Mutating a minibinder against an N-acetyltransferase

The target, an N-acetyltransferase from an unclassified Dysgonomonas: MIIRQEKEQDYAEIYNLIKTAFETAKVKDGDEQDFAVKLRAGETYIPELALVGEKGGKLVGHIMFTKLNINTPDGIIETLLLAPIAVLLEYRNQRVGSLLIKKGFELAKKMGYTAVFLCGDPAYYNRFGFRATTEFGILNDCGIPDQYVLTCELTDNALQGIKGTVTLQ

The starting 70-residue binder: MSPEKTLLALRYAFGYNKINDHDAQADEELQALFDEFLRIFRNRDEASEEEEERLRELAREVIRRYFGVQ

The binder's first helix lies against target Phe35, Ala83 and Cys119, and the following loop reaches Val87 and Tyr124. Its second helix meets the target loop from Lys26 to Asp29, and its third touches Lys26, Pro145 and Tyr148. All structures and binding effects here are computed, and none has been tested experimentally.

Each trial mutates the reference, the best design so far. Spelled-out residues are the binder's; three-letter names are the target's unless marked otherwise.

1. Valine 69, which only grazes Tyr148, changes to alanine. The predicted effect is neutral, and the reference stays. Alanine finds no lasting contact, suggesting that this position contributes little.

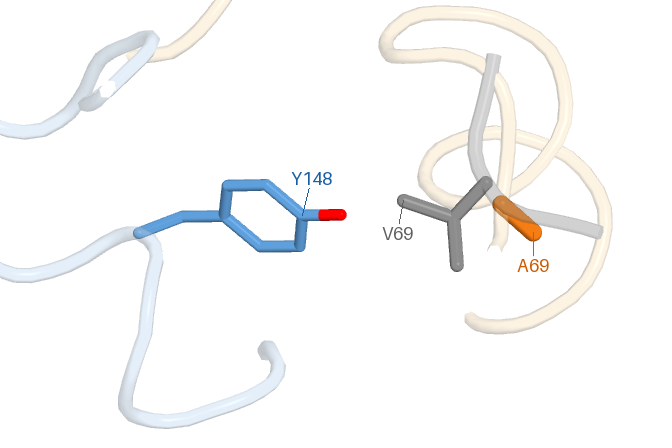
Valine 69 to alanine near Tyr148, with the old side chain gray, the new orange and the target blue. Throughout, dashed lines are the polar contacts of just the one model drawn; a bond that most other predictions lack is treated as absent in the text.

2. The mutations are tyrosine 16 to serine, alanine 24 to glutamine and alanine 26 to proline. Tyrosine rests against Leu82, Ala83, Leu118, Cys119 and Tyr125; the alanines hardly reach the target. The variant scores above the reference and replaces it. Serine hydrogen-bonds to the Cys119 backbone, proline meets Thr24, and binder Gly15 gains a backbone bond with Ile85. A smaller residue 16 may let the helix settle closer, though no mutation is tested alone.

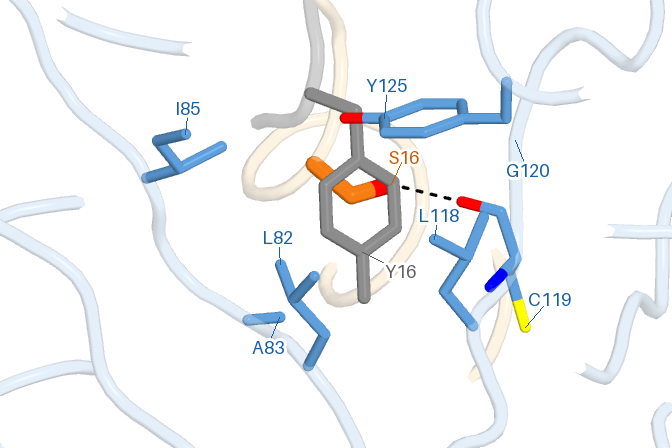
Tyrosine 16 to serine among target Leu82, Cys119 and Tyr125.

3. Lysine 18, now without a stable contact, changes to methionine. The predicted effect is positive, and the mutation is kept. Methionine nestles among Ala21, Phe22, Ala25 and Ala86, and its backbone bonds with Val87. This nonpolar patch probably suits an uncharged chain better.

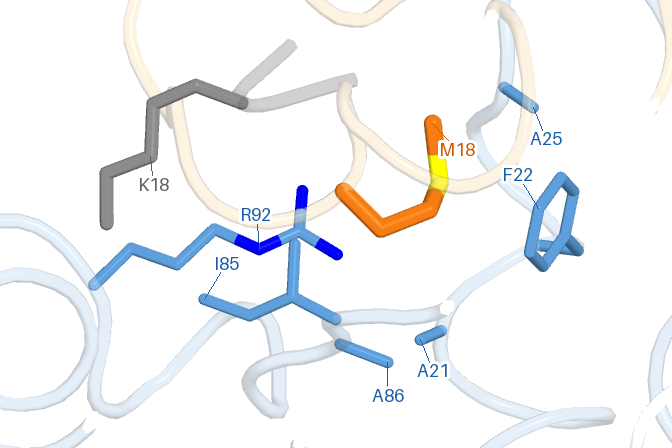
Lysine 18 to methionine near target Phe22 and Ala86, with the old binder superimposed on the new pose.

4. This trial changes alanine 13 to proline, leucine 30 to serine, isoleucine 63 to alanine and phenylalanine 67 to histidine. The originals touch Cys119, Lys26/Val27, Ile144/Pro145 and Gly120/Tyr148, respectively. The variant scores far below the reference and cannot be placed reliably. Proline may distort the first helix while the others remove nonpolar surface.

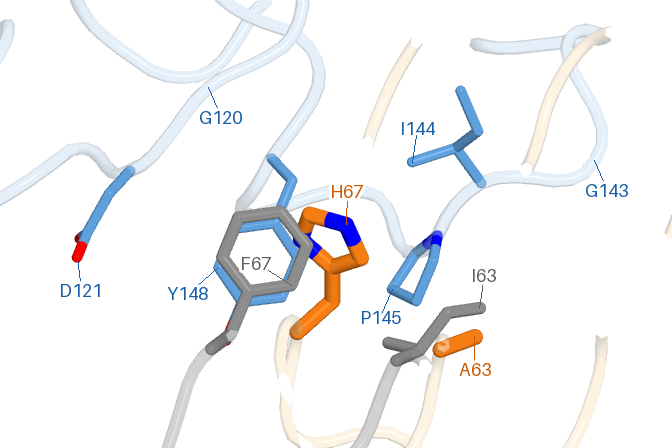
Phenylalanine 67 to histidine and isoleucine 63 to alanine near target Pro145 and Tyr148.

5. Arginine 11 to tyrosine and arginine 42 to phenylalanine accompany leucine 30 to asparagine and tyrosine 66 to phenylalanine. The arginines pair with Asp29 and Asp31; the others cover Lys26 and Val27. The predicted effect is strongly negative. No dependable binding mode emerges, perhaps partly because both salt bridges disappear.

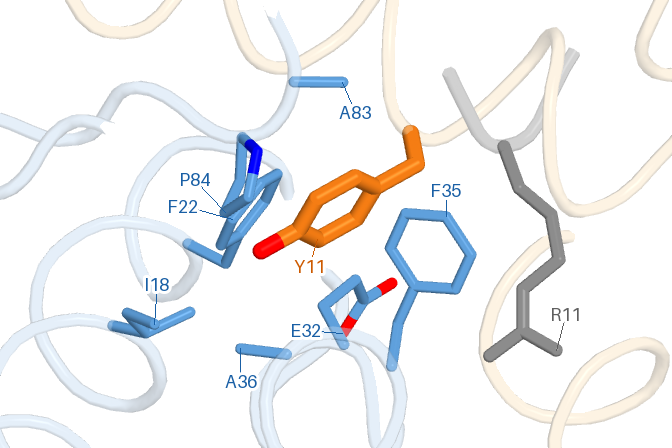
Arginine 11 to tyrosine near target Phe22, Glu32 and Phe35.

6. Lysine 5, salt-bridged to Asp141, changes to arginine. The variant scores level with the reference and is set aside. Arginine makes the same bridge, so either positive residue seems adequate.

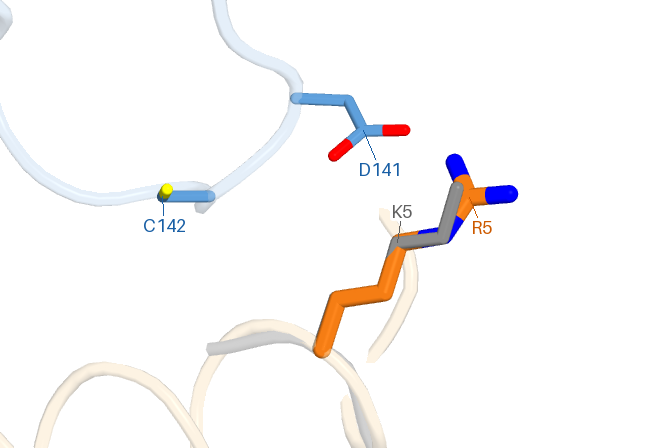
Lysine 5 to arginine beside target Asp141 and Cys142.

7. The mutations are glycine 15 to isoleucine, aspartate 27 to leucine, leucine 30 to isoleucine and isoleucine 63 to tyrosine. The first two positions make backbone bonds with Ile85 and Lys26; the others touch Lys26/Val27 and Ile144/Pro145. The set is predicted to destabilize the complex. Isoleucine 15 adds packing around Phe22 and Phe35, and tyrosine bonds to Gly143, but binder Lys5 loses Asp141. The added bulk may shift the first helix.

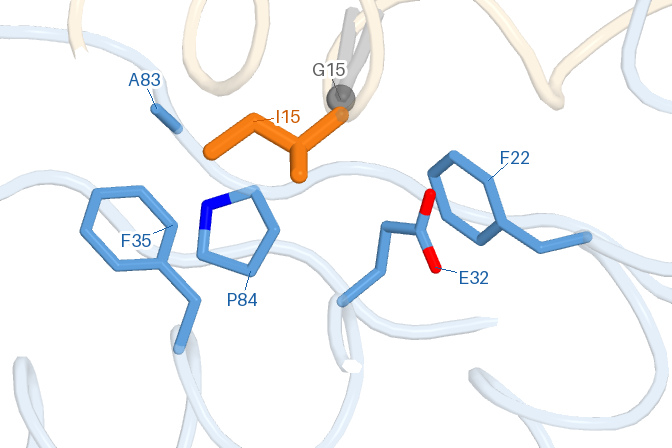
Glycine 15 to isoleucine among target Phe22, Phe35 and Pro84.

8. Leucine 10 to lysine joins leucine 30 to lysine, phenylalanine 34 to glutamate and tyrosine 66 to threonine. Leucine 10 brushes Ile144, while the other three surround Val27. This scores far below the reference, leaving the binder's placement uncertain. Stripping the nonpolar cover from Val27 is a plausible cause.

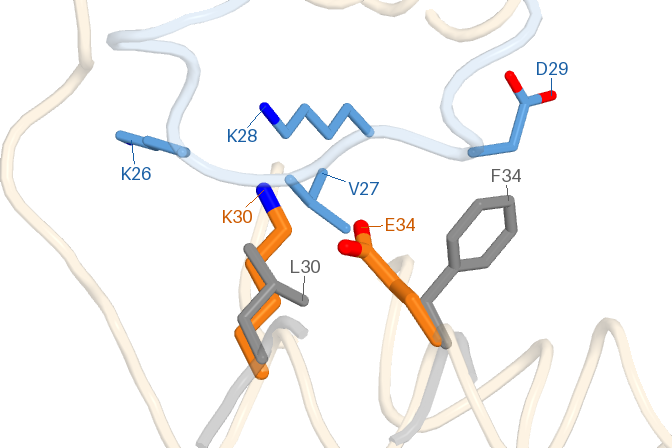
Phenylalanine 34 to glutamate and leucine 30 to lysine near target Lys26 to Asp29, overlaid on the earlier pose.

9. This trial changes proline 26 to alanine, aspartate 27 to glycine and arginine 42 to tyrosine. The originals contact Thr24, the Lys26 backbone and Asp31, respectively. The predicted effect is negative. All three interactions fade, possibly reflecting a floppier loop as well as the missing positive charge.

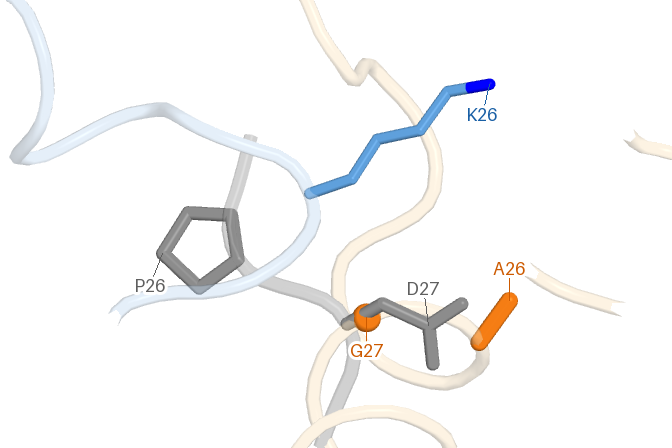
Proline 26 to alanine and aspartate 27 to glycine near target Lys26, with the old binder superimposed on the new pose.

10. The mutations are leucine 10 to methionine, arginine 11 to alanine, serine 16 to proline and leucine 38 to tyrosine. Leucine 10 skims Ile144, serine bonds to Cys119 and Tyr125, and the others contact Asp29. The set is predicted to destabilize the complex greatly, and no credible arrangement emerges. Losing a salt bridge and serine's hydroxyl could both contribute.

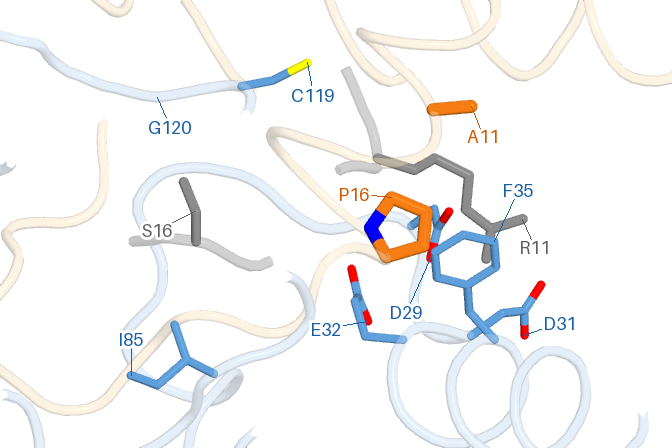
Serine 16 to proline and arginine 11 to alanine near target Cys119 and Asp29, overlaid on the earlier pose.

11. Glycine 15 to alanine accompanies glutamine 25 to serine, leucine 30 to aspartate and tyrosine 66 to phenylalanine. Glycine bonds with Ile85, glutamine grazes the Thr24 loop, and the others cover Lys26 and Val27. The variant scores below the reference. Alanine reaches Phe35, serine's backbone bonds with Thr24, and aspartate pairs with Lys26 but leaves Val27. That lost packing may outweigh the gains.

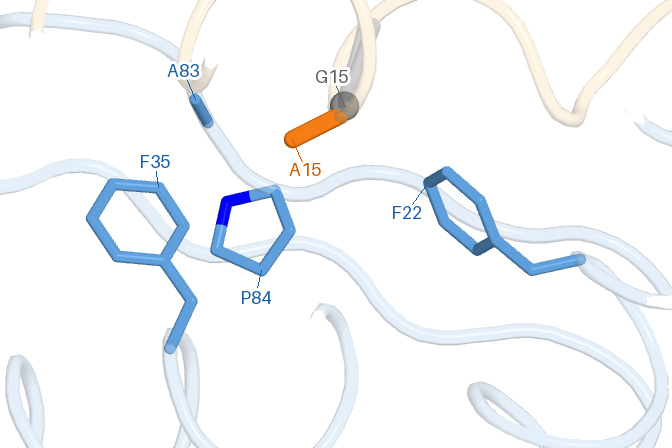
Glycine 15 to alanine near target Phe35 and Pro84.

12. This trial changes lysine 5 to arginine, tyrosine 12 to isoleucine, arginine 42 to lysine and tyrosine 66 to phenylalanine. Positions 5 and 42 pair with Asp141 and Asp31, 12 sits among Leu81, Ala83, Cys119 and Leu168, and 66 covers Lys26 and Val27. The set is predicted to stabilize the complex and becomes the reference. Arginine 5 adds a bond to the Leu168 backbone, isoleucine and phenylalanine retain most of the packing, and position 42 loses its bridge. Isoleucine may fit the nonpolar pocket better, but its share is unknown.

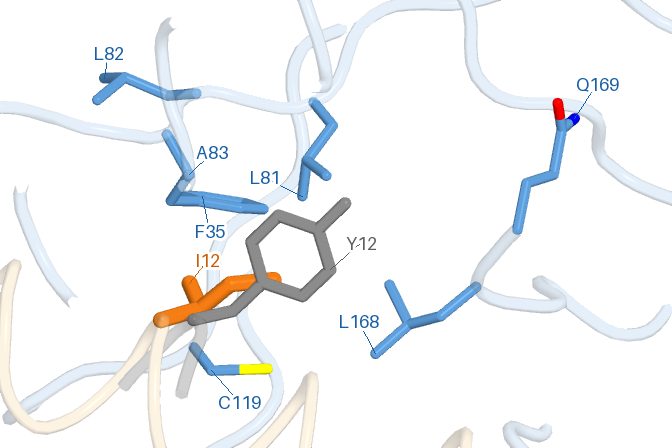
Tyrosine 12 to isoleucine among target Leu81, Cys119 and Leu168.

13. Arginine 11, paired with Asp29, changes to lysine. The predicted effect is negligible, so arginine stays. Lysine bridges both Asp29 and Asp31, suggesting that charge matters more than shape here.

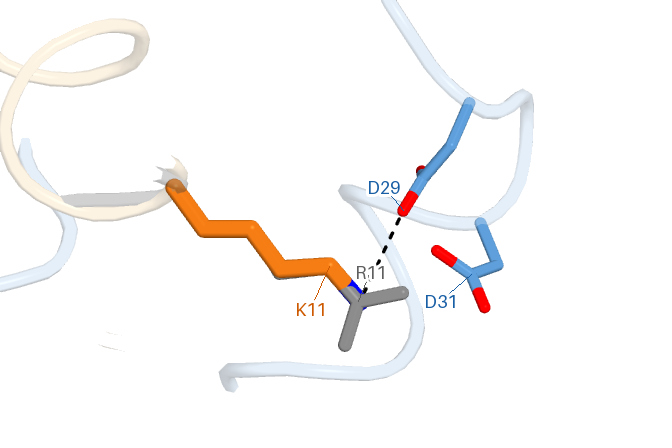
Arginine 11 to lysine beside target Asp29 and Asp31.

14. The mutations are methionine 1 to glutamine, asparagine 20 to glutamine, phenylalanine 34 to tyrosine and phenylalanine 67 to methionine. The first two scarcely meet the target; 34 lies along Val27 to Asp29, and 67 against Gly120, Asp121 and Tyr148. The variant scores above the reference, and all four carry forward. Glutamine 1 touches Asp141, glutamine 20 engages Arg92 and Tyr124, tyrosine hydrogen-bonds to Asp29, and methionine keeps the old contacts. Several modest additions may act together.

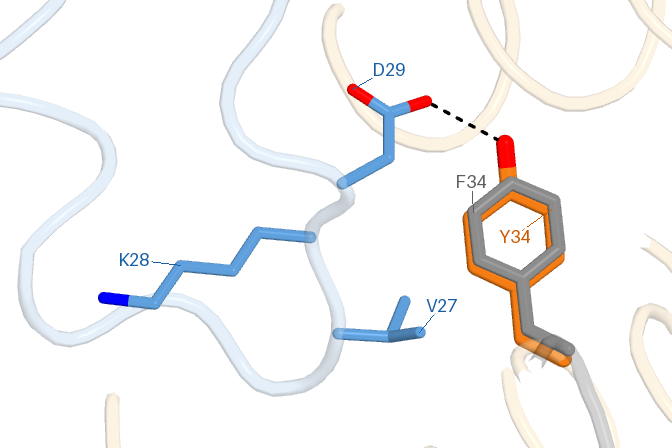
Phenylalanine 34 to tyrosine along target Val27, Lys28 and Asp29.

15. Serine 16 to alanine joins glutamine 20 to glutamate and isoleucine 63 to arginine. The originals contact Cys119/Tyr125, Arg92/Tyr124 and Pro145/Tyr148, respectively. The predicted effect is strongly negative, with no trustworthy model of the complex. A lost hydrogen bond and new charges at packed positions may be responsible.

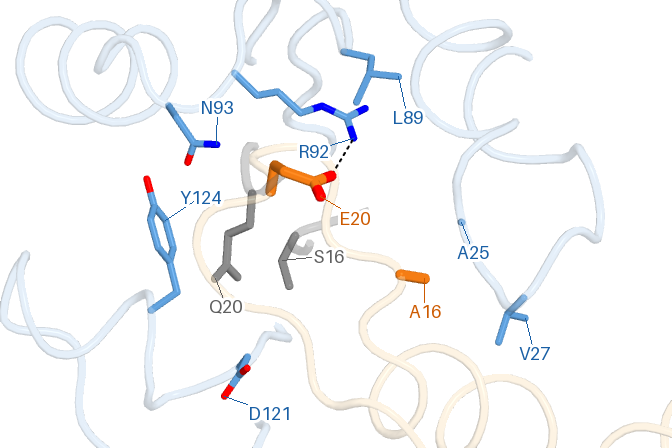
Glutamine 20 to glutamate and serine 16 to alanine, with target Arg92, Asp121 and Tyr124.

16. This trial changes isoleucine 19 to threonine, leucine 30 to methionine and glutamine 31 to arginine. Isoleucine lies among Ile85, Val87, Tyr124 and Tyr125; the others touch Val27, and glutamine also bonds to Lys28. The variant scores far below the reference and finds no clear placement. Threonine may be too small and polar for that pocket, though the other mutations could contribute.

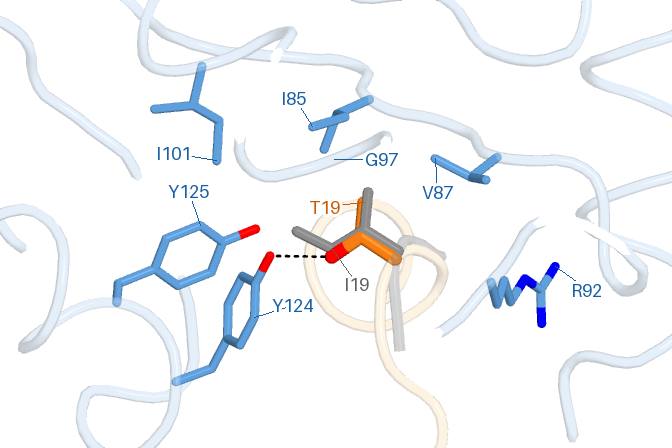
Isoleucine 19 to threonine among target Ile85, Val87 and Tyr124.

17. The mutations are arginine 11 to glutamate, isoleucine 12 to lysine and leucine 30 to glutamate. The originals meet Asp29/Asp31, the Leu81 pocket and Lys26/Val27. The set is predicted to destabilize the complex severely, leaving contacts unresolved. Repulsion between acids and a buried charge are likely reasons.

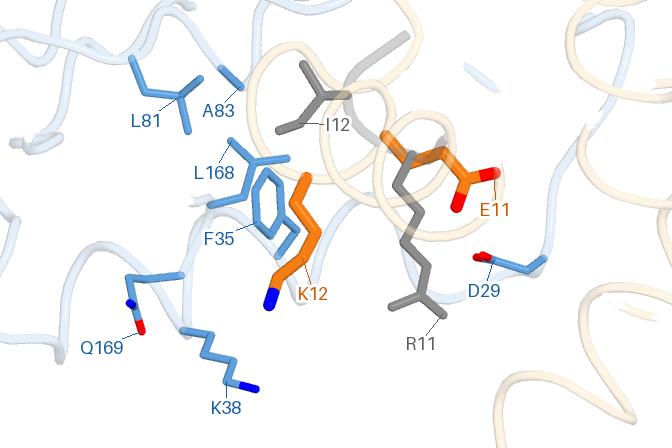
Isoleucine 12 to lysine and arginine 11 to glutamate near target Leu81 and Asp29, overlaid on the earlier pose.

18. Glutamine 20 to glutamate accompanies aspartate 27 to serine and isoleucine 63 to leucine. These positions contact Arg92/Tyr124, the Lys26 backbone and Pro145/Tyr148. The predicted effect is strongly negative, and there are no reliable contacts to explain it. Glutamate 20 and a change at 63 also occur in trial 15, making both suspects.

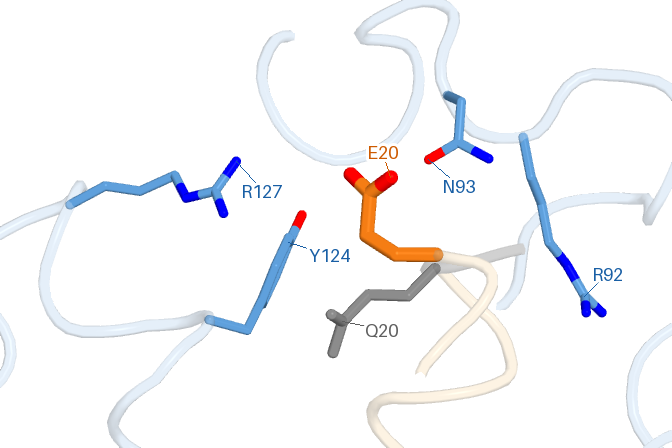
Glutamine 20 to glutamate near target Arg92, Tyr124 and Arg127.

19. This trial changes arginine 11 to threonine, alanine 13 to isoleucine, serine 16 to proline and isoleucine 63 to phenylalanine. Arginine pairs with Asp29 and Asp31, alanine and serine meet Cys119, and isoleucine touches Pro145 and Tyr148. The variant scores far below the reference, without a convincing fit. Lost charge, crowding at Cys119 and helix distortion may all contribute.

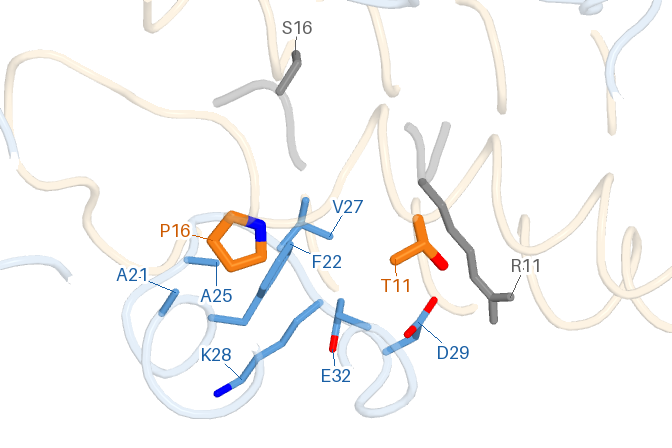
Serine 16 to proline and arginine 11 to threonine, with target Phe22, Val27 and Asp29, overlaid on the earlier pose.

The best design combines trials 2, 3, 12 and 14, scores far above the start and has a confidently predicted interface: QSPERTLLALRIAFGSNMIQDHDQQPDEELQALYDEFLRIFKNRDEASEEEEERLRELAREVIRRFMGVQ

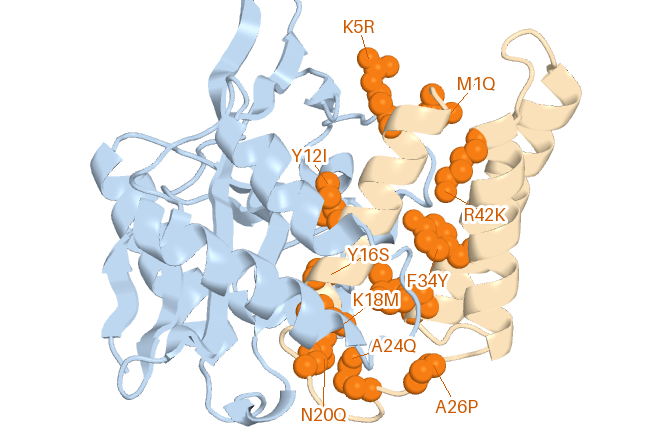
The final complex, with the target pale blue, the binder pale orange and side chains that differ from the start as orange spheres.

The predictions favor nonpolar binder side chains on the target's nonpolar patches: isoleucine 12 by Leu81, methionine 18 by Phe22, isoleucine 19 by Ile85 and isoleucine 63 by Pro145. Leucine 30 and aromatic rings at 34 and 66 enclose Val27. Only methionine 18 shows its predicted benefit in isolation.

Around that core, they favor positive residues at binder positions 5 and 11, facing Asp141 and Asp29/Asp31. They also favor small residues at 13, 15 and 16, with serine 16 bonding to the Cys119 backbone, and neutral glutamine at 20. Judging from combined mutations, they disfavor proline at 13 or 16, polar replacements at 19 or 30, a charge at 12, and added bulk that gains contacts at the expense of existing ones.